# Substitutions in a minibinder for adenylyl-sulfate kinase

The target was adenylyl-sulfate kinase from rosids.

Target sequence: MALKISTVGNSTNIKWHSCSVSKLERQELLQQKGCVIWITGLSGSGKSTLACALSRSLHSRGKLTYVLDGDNVRHGLNSDLSFKAEDRAENIRRIGEVAKLFADAGVICIASLISPYRRDREACRAILPEGDFIEVFMDVPLQVCEARDPKGLYKLARAGKIKGICA

Starting binder: MKEKIKKIVEKYKEEFLKSYPFTEQQKEIIKILFDIFEELALEFGKYLKKLRKKGIKEKLKFKIQKNHNIDFSPAIDEEEE

Predicted structure:
């Protein structure tokens, strides 16, 4: 397999276009550095709570942030994806690419999603500039997540009404 | 209880901040994260009490995962009263 074939995904002859306004200039305009805070954990682990609280605190300090919620993007950008393993991996990849764009724009991007496989997380880190990626894992035991169950999802899964939510 | 958790979180935060030459922005973000971890530890403590009444003994941990140069993975064991 030739690693350096000029194709980009399923497209050919796509060249990188560089614009006159640089990332450094955008960051100077915003008075902040772009980065990604990547929050993962089980449903009920508090990852969305962390993402929202972090964004509010940074906003109150004059920082421009944007929260990418893995479930929210499934209502638009990722509306074509199922919860199958390959589609979960593609969901993570797309979120990583969007987060890269936000960081390049100088925004502090806060991604909150279920990302159980280290390989997928490491792939997302590999596409970001070194030093622009902070990973937070909400290592909360399943039993605590089930007891907290803020969306009622574990209760529905236990009753057999929904599947594939619990990791 | 609250004051005990605050002391544990503060000690770990100080140790974590010393472990790397973080930028000023990174330090600010890390400090905010630890403040939120303190709040989450208090919230999750009530669910741990519920589990104990059911005979389930679990410990609560929070981590910030570290991977290459700025990732961090603090493990915080919440102690009980």
């Amino acid at each position: 397999m030739a690693l350096k074939i000029s194709t980009v995904g399923n497209s050919t002859n796509i060249k990188w276009h560089s614009c006159s306004v640089s990332k450094l200039e955008r960051q100077e305009l915003l008075q902040q550095k772009g980065c990604v805070i990547w929050i993962t954990g089980l449903s009920g682990s508090g990852k969305s709570t962390l993402a929202c609280a972090l964004s509010r605190s940074l906003h109150s300090r004059g920082k421009l942030t944007y929260v990418l919620d893995g479930d929210n993007v499934r209502h638009g950008l990722n509306s074509d994806l199922s919860f199958k393993a390959e589609d979960r991996a593609e969901n993570i990849r797309r979120i990583g690419e969007v987060a890269k764009l936000f960081a390049d724009a100088g925004v502090i991007c806060i991604a909150s999603l279920i990302s159980p496989y280290r390989r997928d997380r490491e792939a997302c880190r590999a596409i970001l500039p070194e030093g622009d990626f902070i990973e937070v894992f909400m290592d909360v035991p399943l039993q605590v997540c089930e007891a907290r169950d803020p969306k009622g999802l574990y209760k529905l899964a236990r009753a057999g009404k929904i599947k594939g939510i619990c990791a | 209880m609250k004051e005990k958790i605050k002391k544990i979180v503060e000690k770990y935060k100080e140790e974590f901040l010393k472990s790397y030459p973080f930028t000023e922005q990174q330090k600010e973000i890390i400090k905010i994260l630890f403040d939120i971890f303190e709040e989450l530890a208090l919230e999750f403590g009530k669910y741990l009490k519920k589990l104990r009444k059911k005979g389930i003994k679990e410990k609560l941990k929070f981590k910030i995962q570290k991977n290459h140069n700025i990732d961090f993975s603090p493990a915080i064991d919440e102690e009980e009263e």

All structures and binding effects here were computed and would need experiments to confirm them.

## The second helix and the residues beyond it

The first mutant changed the binder's second helix: L to D at position 33, L to M at 40 and E to N at 43. L33 had packed against the target's L50, L54 and V136, L40 had grazed the surface, and E43 had formed a salt bridge with the target's R148. The combination was predicted to hurt binding badly, so it was dropped and the starting design remained the parent sequence. No reliable pose emerged, plausibly because aspartate put a charge in a hydrophobic patch.

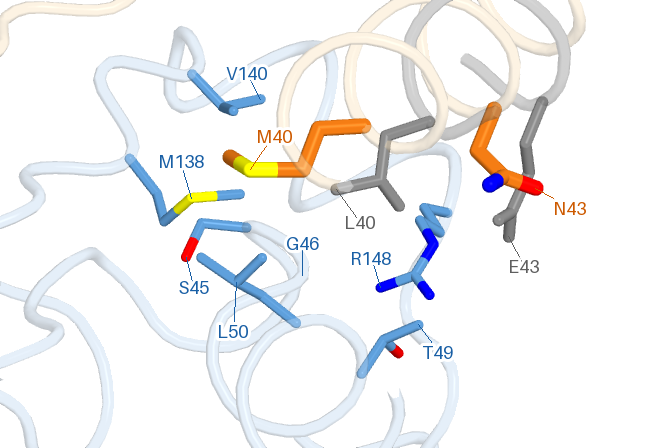
L to M at 40 and E to N at 43, laid on the earlier pose near the target's T49 and R148, with old side chains gray, new ones orange and target residues blue. Here and below, any dashes link polar atoms that lie close in one sampled model; a bond that most other predictions lack is treated as absent in the text.

Next came I to V at position 56 and L to H at 60, loop residues whose only contact was I56 brushing the target's Q143. Compared with the parent sequence, this mutant showed a large loss of predicted affinity. It had no dependable pose, which such sparse contacts do not explain.

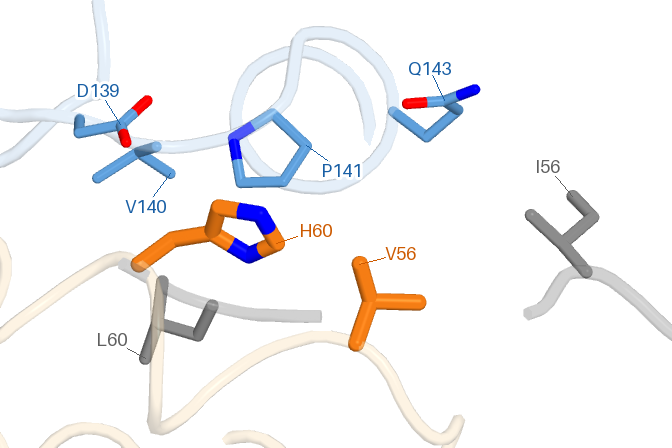
I to V at 56 and L to H at 60, near the target's V140, P141 and Q143.

L to R at position 33 and L to V at 40 revisited the two helical leucines, one well packed and one peripheral. With these applied, modelled binding was sharply reduced. The pose was again uncertain, suggesting that the patch around the target's L50 and L54 disfavors either charge.

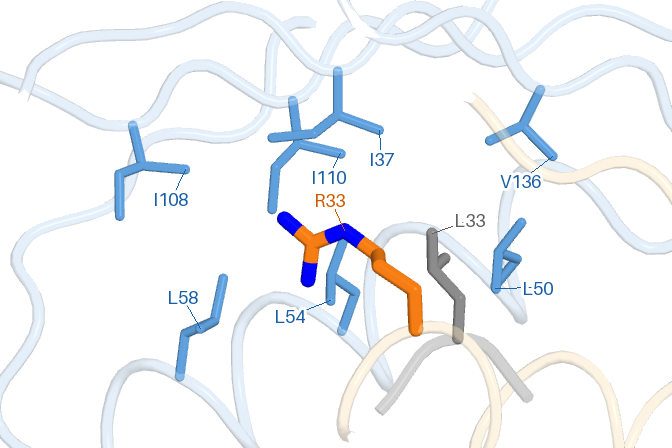
L to R at 33, laid on the earlier pose beside the target's L50, L54 and V136.

Another mutant combined Y to Q at position 47, I to H at 64 and I to S at 70. Only Y47 had steady contacts, with the target's A147 and R148. The trio seemed, in the model, to hurt binding severely. No convincing complex formed; lost aromatic packing or a disturbed binder fold could be responsible.

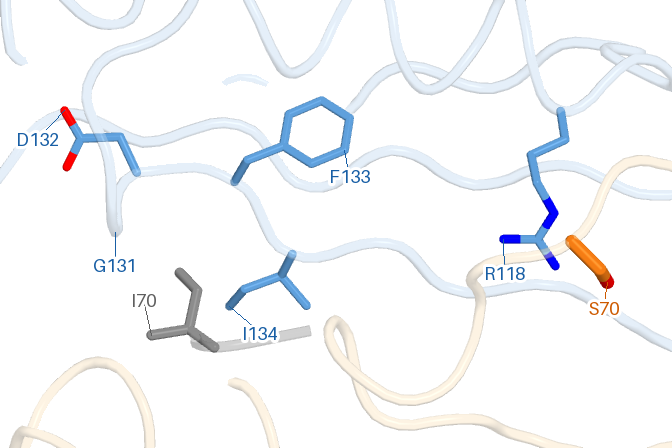
I to S at 70, laid on the earlier pose near the target's D132, F133 and I134.

## Around the target's V140, V144 and R148

F to Q at position 44 came with K to Q at 54 and I to F at 56. F44 had rested on the target's S45, V140 and R148, I56 had brushed its Q143, and K54 had no steady partner. This mutant showed a gain in predicted affinity and became the parent sequence. Q44 kept the V140 and R148 packing and hydrogen-bonded to the target's S45 backbone, as phenylalanine's ring cannot. F56 lay against the target's P141 and Q143, while Q54 stayed free. Either new interaction could have helped.

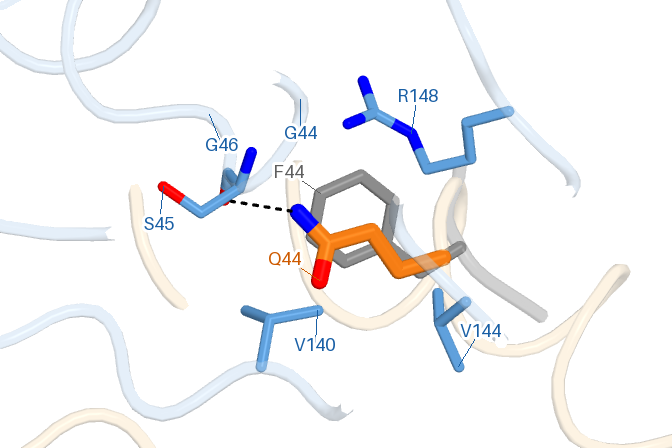
F to Q at 44, among the target's S45, V140, V144 and R148.

F to K at position 56 and Q to R at 65 replaced that new ring and a residue paired, backbone to backbone, with the target's E135. With both applied, computed binding was reduced. Despite new contacts elsewhere, K56 found no partner and R65 sat near the target's R121, where like charges probably repelled.

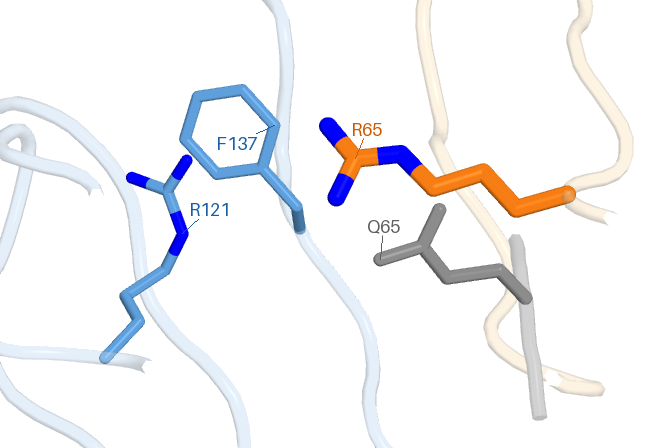
Q to R at 65 near the target's R121 and F137, with the old binder laid on the new pose.

The next substitutions were L to K at position 51, E to Q at 58 and L to I at 60. The old residues had packed on the target's Q143 and V144, P141, and V140, respectively. The set was predicted to hurt binding greatly. All three lost contact, the binder shifted, and Q44's hydrogen bond disappeared. Lysine presumably made a poor cover for this largely nonpolar surface.

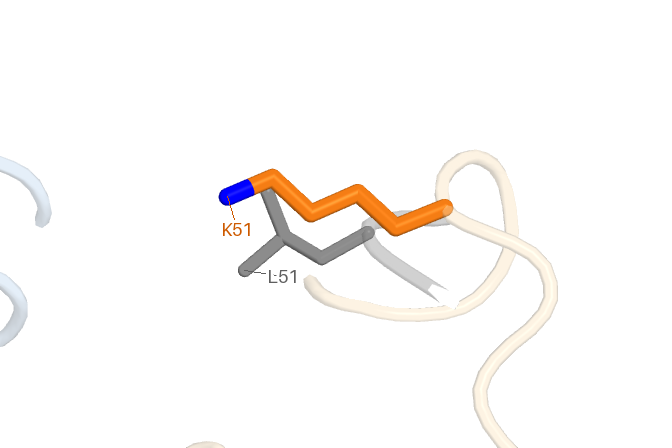
L to K at 51, with the old binder laid on the new pose.

Q to H at position 44, Y to D at 47 and L to Y at 60 altered residues that together touched the target's S45, V140, A147 and R148. Relative to the parent sequence, the mutant lost predicted affinity. D47 formed a salt bridge with the target's R148, and Y60 reached its P141 and V144. These apparently could not repay the lost S45 hydrogen bond and the packing on V140 and A147.

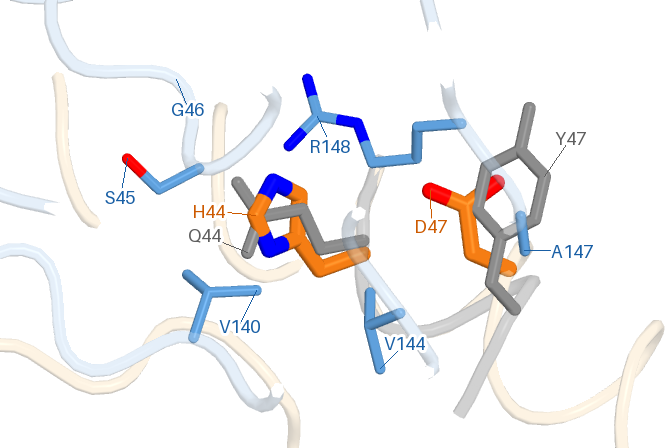
Q to H at 44 and Y to D at 47, near the target's S45, A147 and R148.

Q to M at position 25 and L to F at 51 lay at opposite ends of the helix. Q25 had hydrogen-bonded to the target's K33 backbone, and L51 had covered its Q143 and V144. With the pair applied, expected binding fell steeply. M25 additionally reached the target's C35, and F51 its A147, but the pose moved and both Q25's and Q44's hydrogen bonds were gone. Extra nonpolar contact seemingly did not replace those anchors.

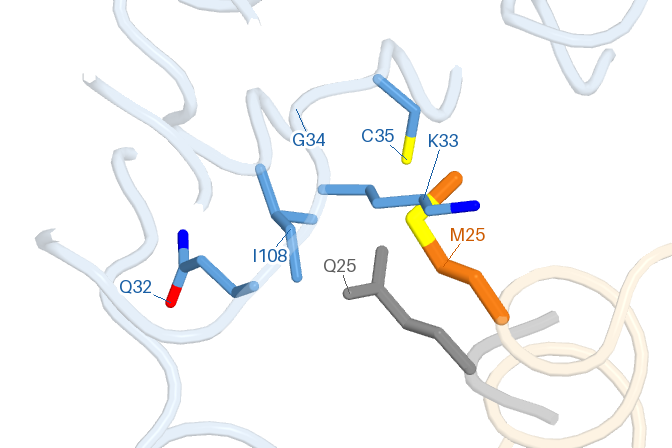
Q to M at 25, beside the target's K33 and C35.

Q to S at position 44 shortened the residue bonded to the target's S45, while I to Y at 64 enlarged one packed on its I134. Together they seemed to hurt modelled binding. In a shifted pose, S44 only skimmed the target's R148 and Y64 lost contact. Serine was probably too short to do glutamine's job.

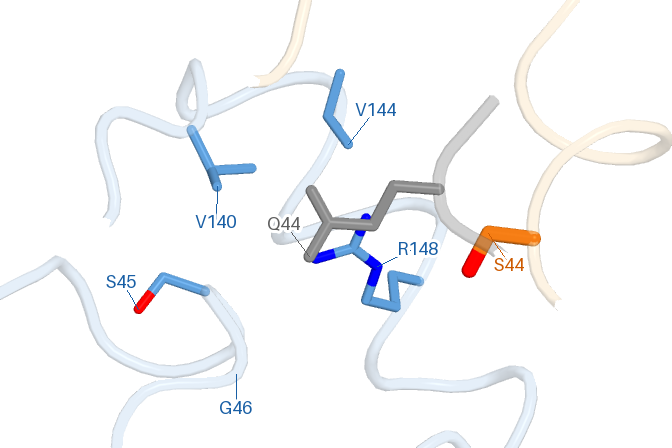
Q to S at 44, near the target's S45, V140 and R148.

## The strand pairing and neighboring helix contacts

L to A at position 33 came with K to R at 61 and N to S at 67. L33 had occupied the hydrophobic patch, while K61 and N67 had made backbone hydrogen bonds to the target's D139 and F133. Against the parent sequence, predicted affinity declined. The binder's R61 kept its bond, but S67 did not, and A33 scarcely reached the target's L50 and L54. The pose shifted and the binder's F37 lost its packing, suggesting that alanine underfilled the patch.

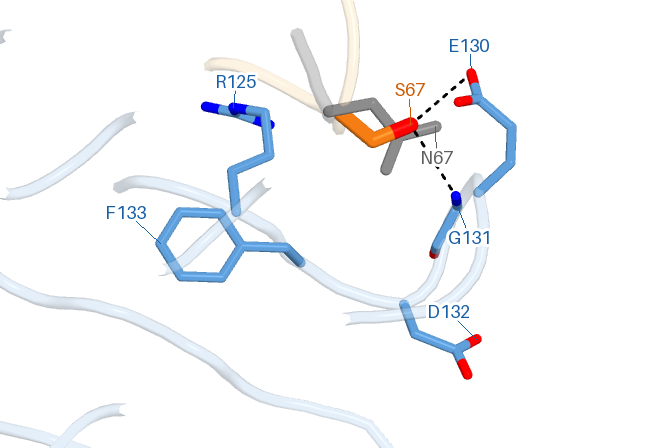
N to S at 67, near the target's R125, G131 and F133.

L to I at position 51 changed the residue over the target's Q143 and V144. K to E at 63 changed one that paired with the target's F137 backbone and formed a salt bridge with its D139. With both applied, computed binding was drastically reduced. No trustworthy pose remained, perhaps because glutamate turned an attraction into a repulsion.

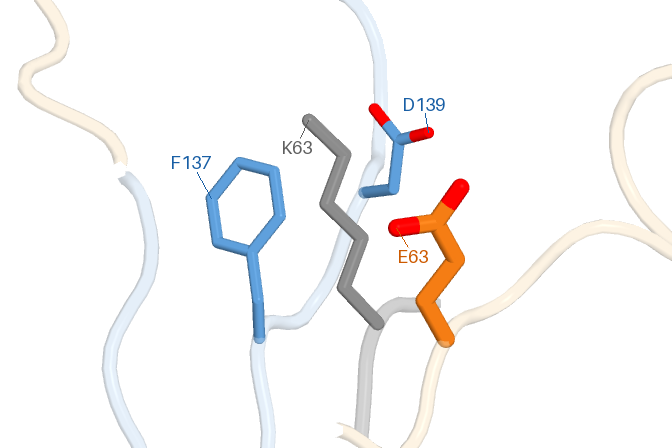
K to E at 63, beside the target's F137 and D139.

Q to H at position 26 and K to L at 59 followed. Q26 had hydrogen-bonded to the target's G131 backbone, and K59 had grazed its D139 and P141. The pair was predicted to hurt binding substantially. H26 kept the bond and added the target's I134, while L59 only brushed P141. The binder shifted, losing some packing at its F37, Q44 and L51, for reasons the local contacts leave unclear.

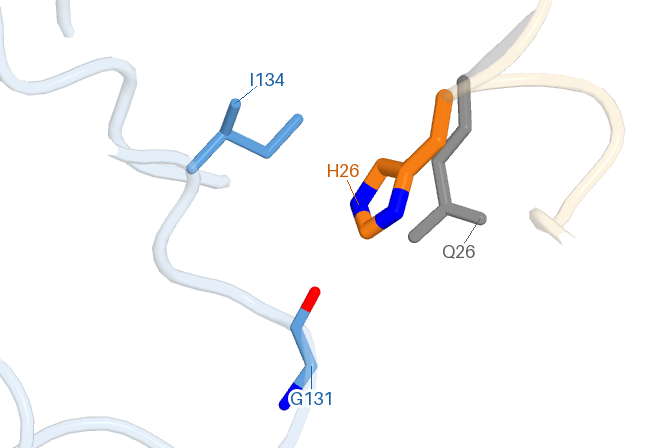
Q to H at 26, beside the target's G131 and I134.

K to R at position 31 changed a residue without steady contacts, and K to H at 63 changed the partner of the target's D139. This mutant gained predicted affinity and became the parent sequence. R31 stayed free, while H63 retained the backbone pairing and hydrogen-bonded to D139. The binder's Q44 and L48 now packed on the target's V144 and Q65 bonded to its F133 backbone, although F56 left P141. Histidine may have seated the strand better, but it was not tested alone.

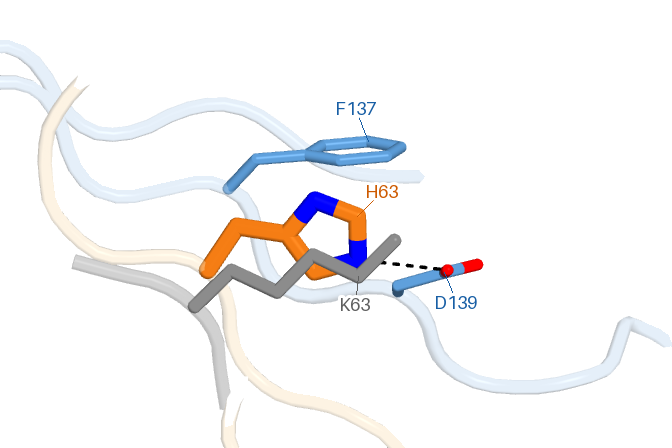
K to H at 63, beside the target's F137 and D139.

The next mutant carried L to I at position 42, Q to G at 65 and E to D at 80. Only Q65 had engaged the target, bonding to the F133 and E135 backbone and packing on I134. With these applied, modelled binding was reduced. G65 made no steady contact, and the shifted binder lost K61's backbone bond to the target's D139. Glycine, flexible and lacking a side chain, probably loosened the pairing.

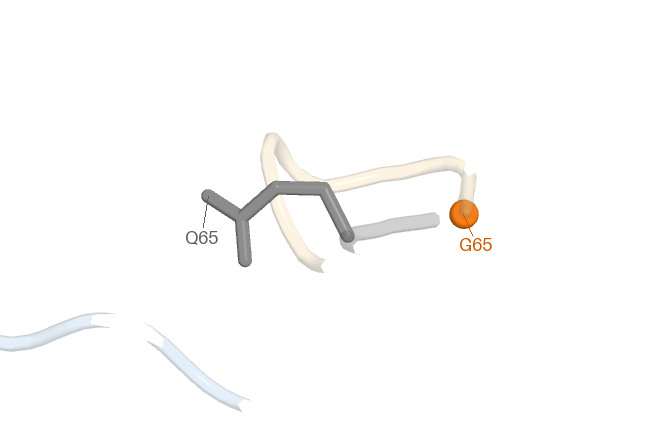
Q to G at 65, with the old binder laid on the new pose.

Q to G at position 65 was also paired with Y to I at 47. Besides Q65's contacts, this involved Y47's packing on the target's A147 and R148 and its hydrogen bond to the D149 backbone. The combination was predicted to hurt binding heavily. The strand slipped similarly, and I47 touched the target's V144 and R148 but made no hydrogen bond. The steeper decline suggested that tyrosine's ring and hydroxyl mattered.

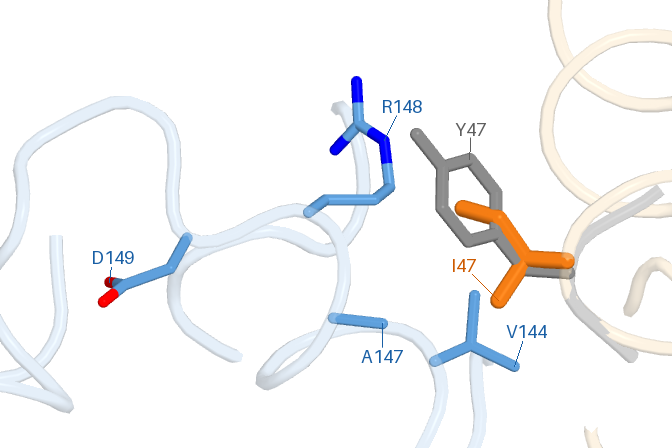
Y to I at 47, near the target's V144, A147, R148 and D149.

## What the target favors

The best design carried R31, Q44, Q54, F56 and H63. It had a confident modelled interface and was predicted to bind far better than the starting design.

Final binder: MKEKIKKIVEKYKEEFLKSYPFTEQQKEIIRILFDIFEELALEQGKYLKKLRKQGFKEKLKFHIQKNHNIDFSPAIDEEEE

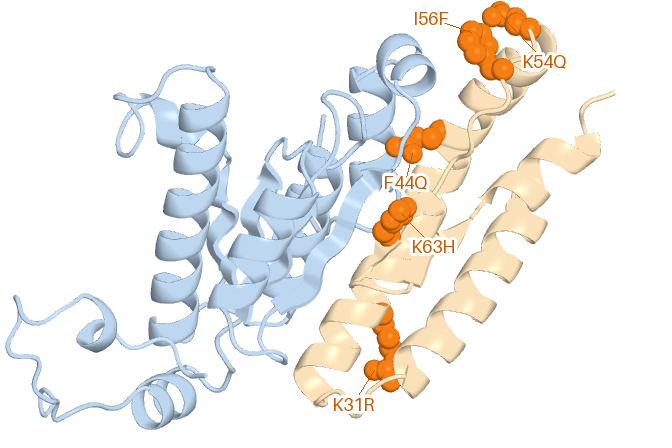
The final complex, with the target pale blue, the binder pale orange and the substituted side chains as orange spheres.

Because substitutions came in groups, single-position preferences remain inferences. The predictions favored a hydrophobic helix face, the binder's I29, I32, L33, I36 and F37, against the target's L50, L54, L58 and V136. Farther along, they favored glutamine at 44 to reach the target's S45 backbone, tyrosine at 47 over its A147 and R148, leucine at 51 on its V144, and nonpolar residues at 56 and 60.

They also favored pairing binder residues 61 to 65 with the target's E135 to D139, with histidine at 63 and glutamine at 65, and keeping Q25's hydrogen bond. The changes to avoid, by these predictions, were charged or small residues at 33, a short side chain at 44, lysine at 51, an acid at 63, and glycine or arginine at 65.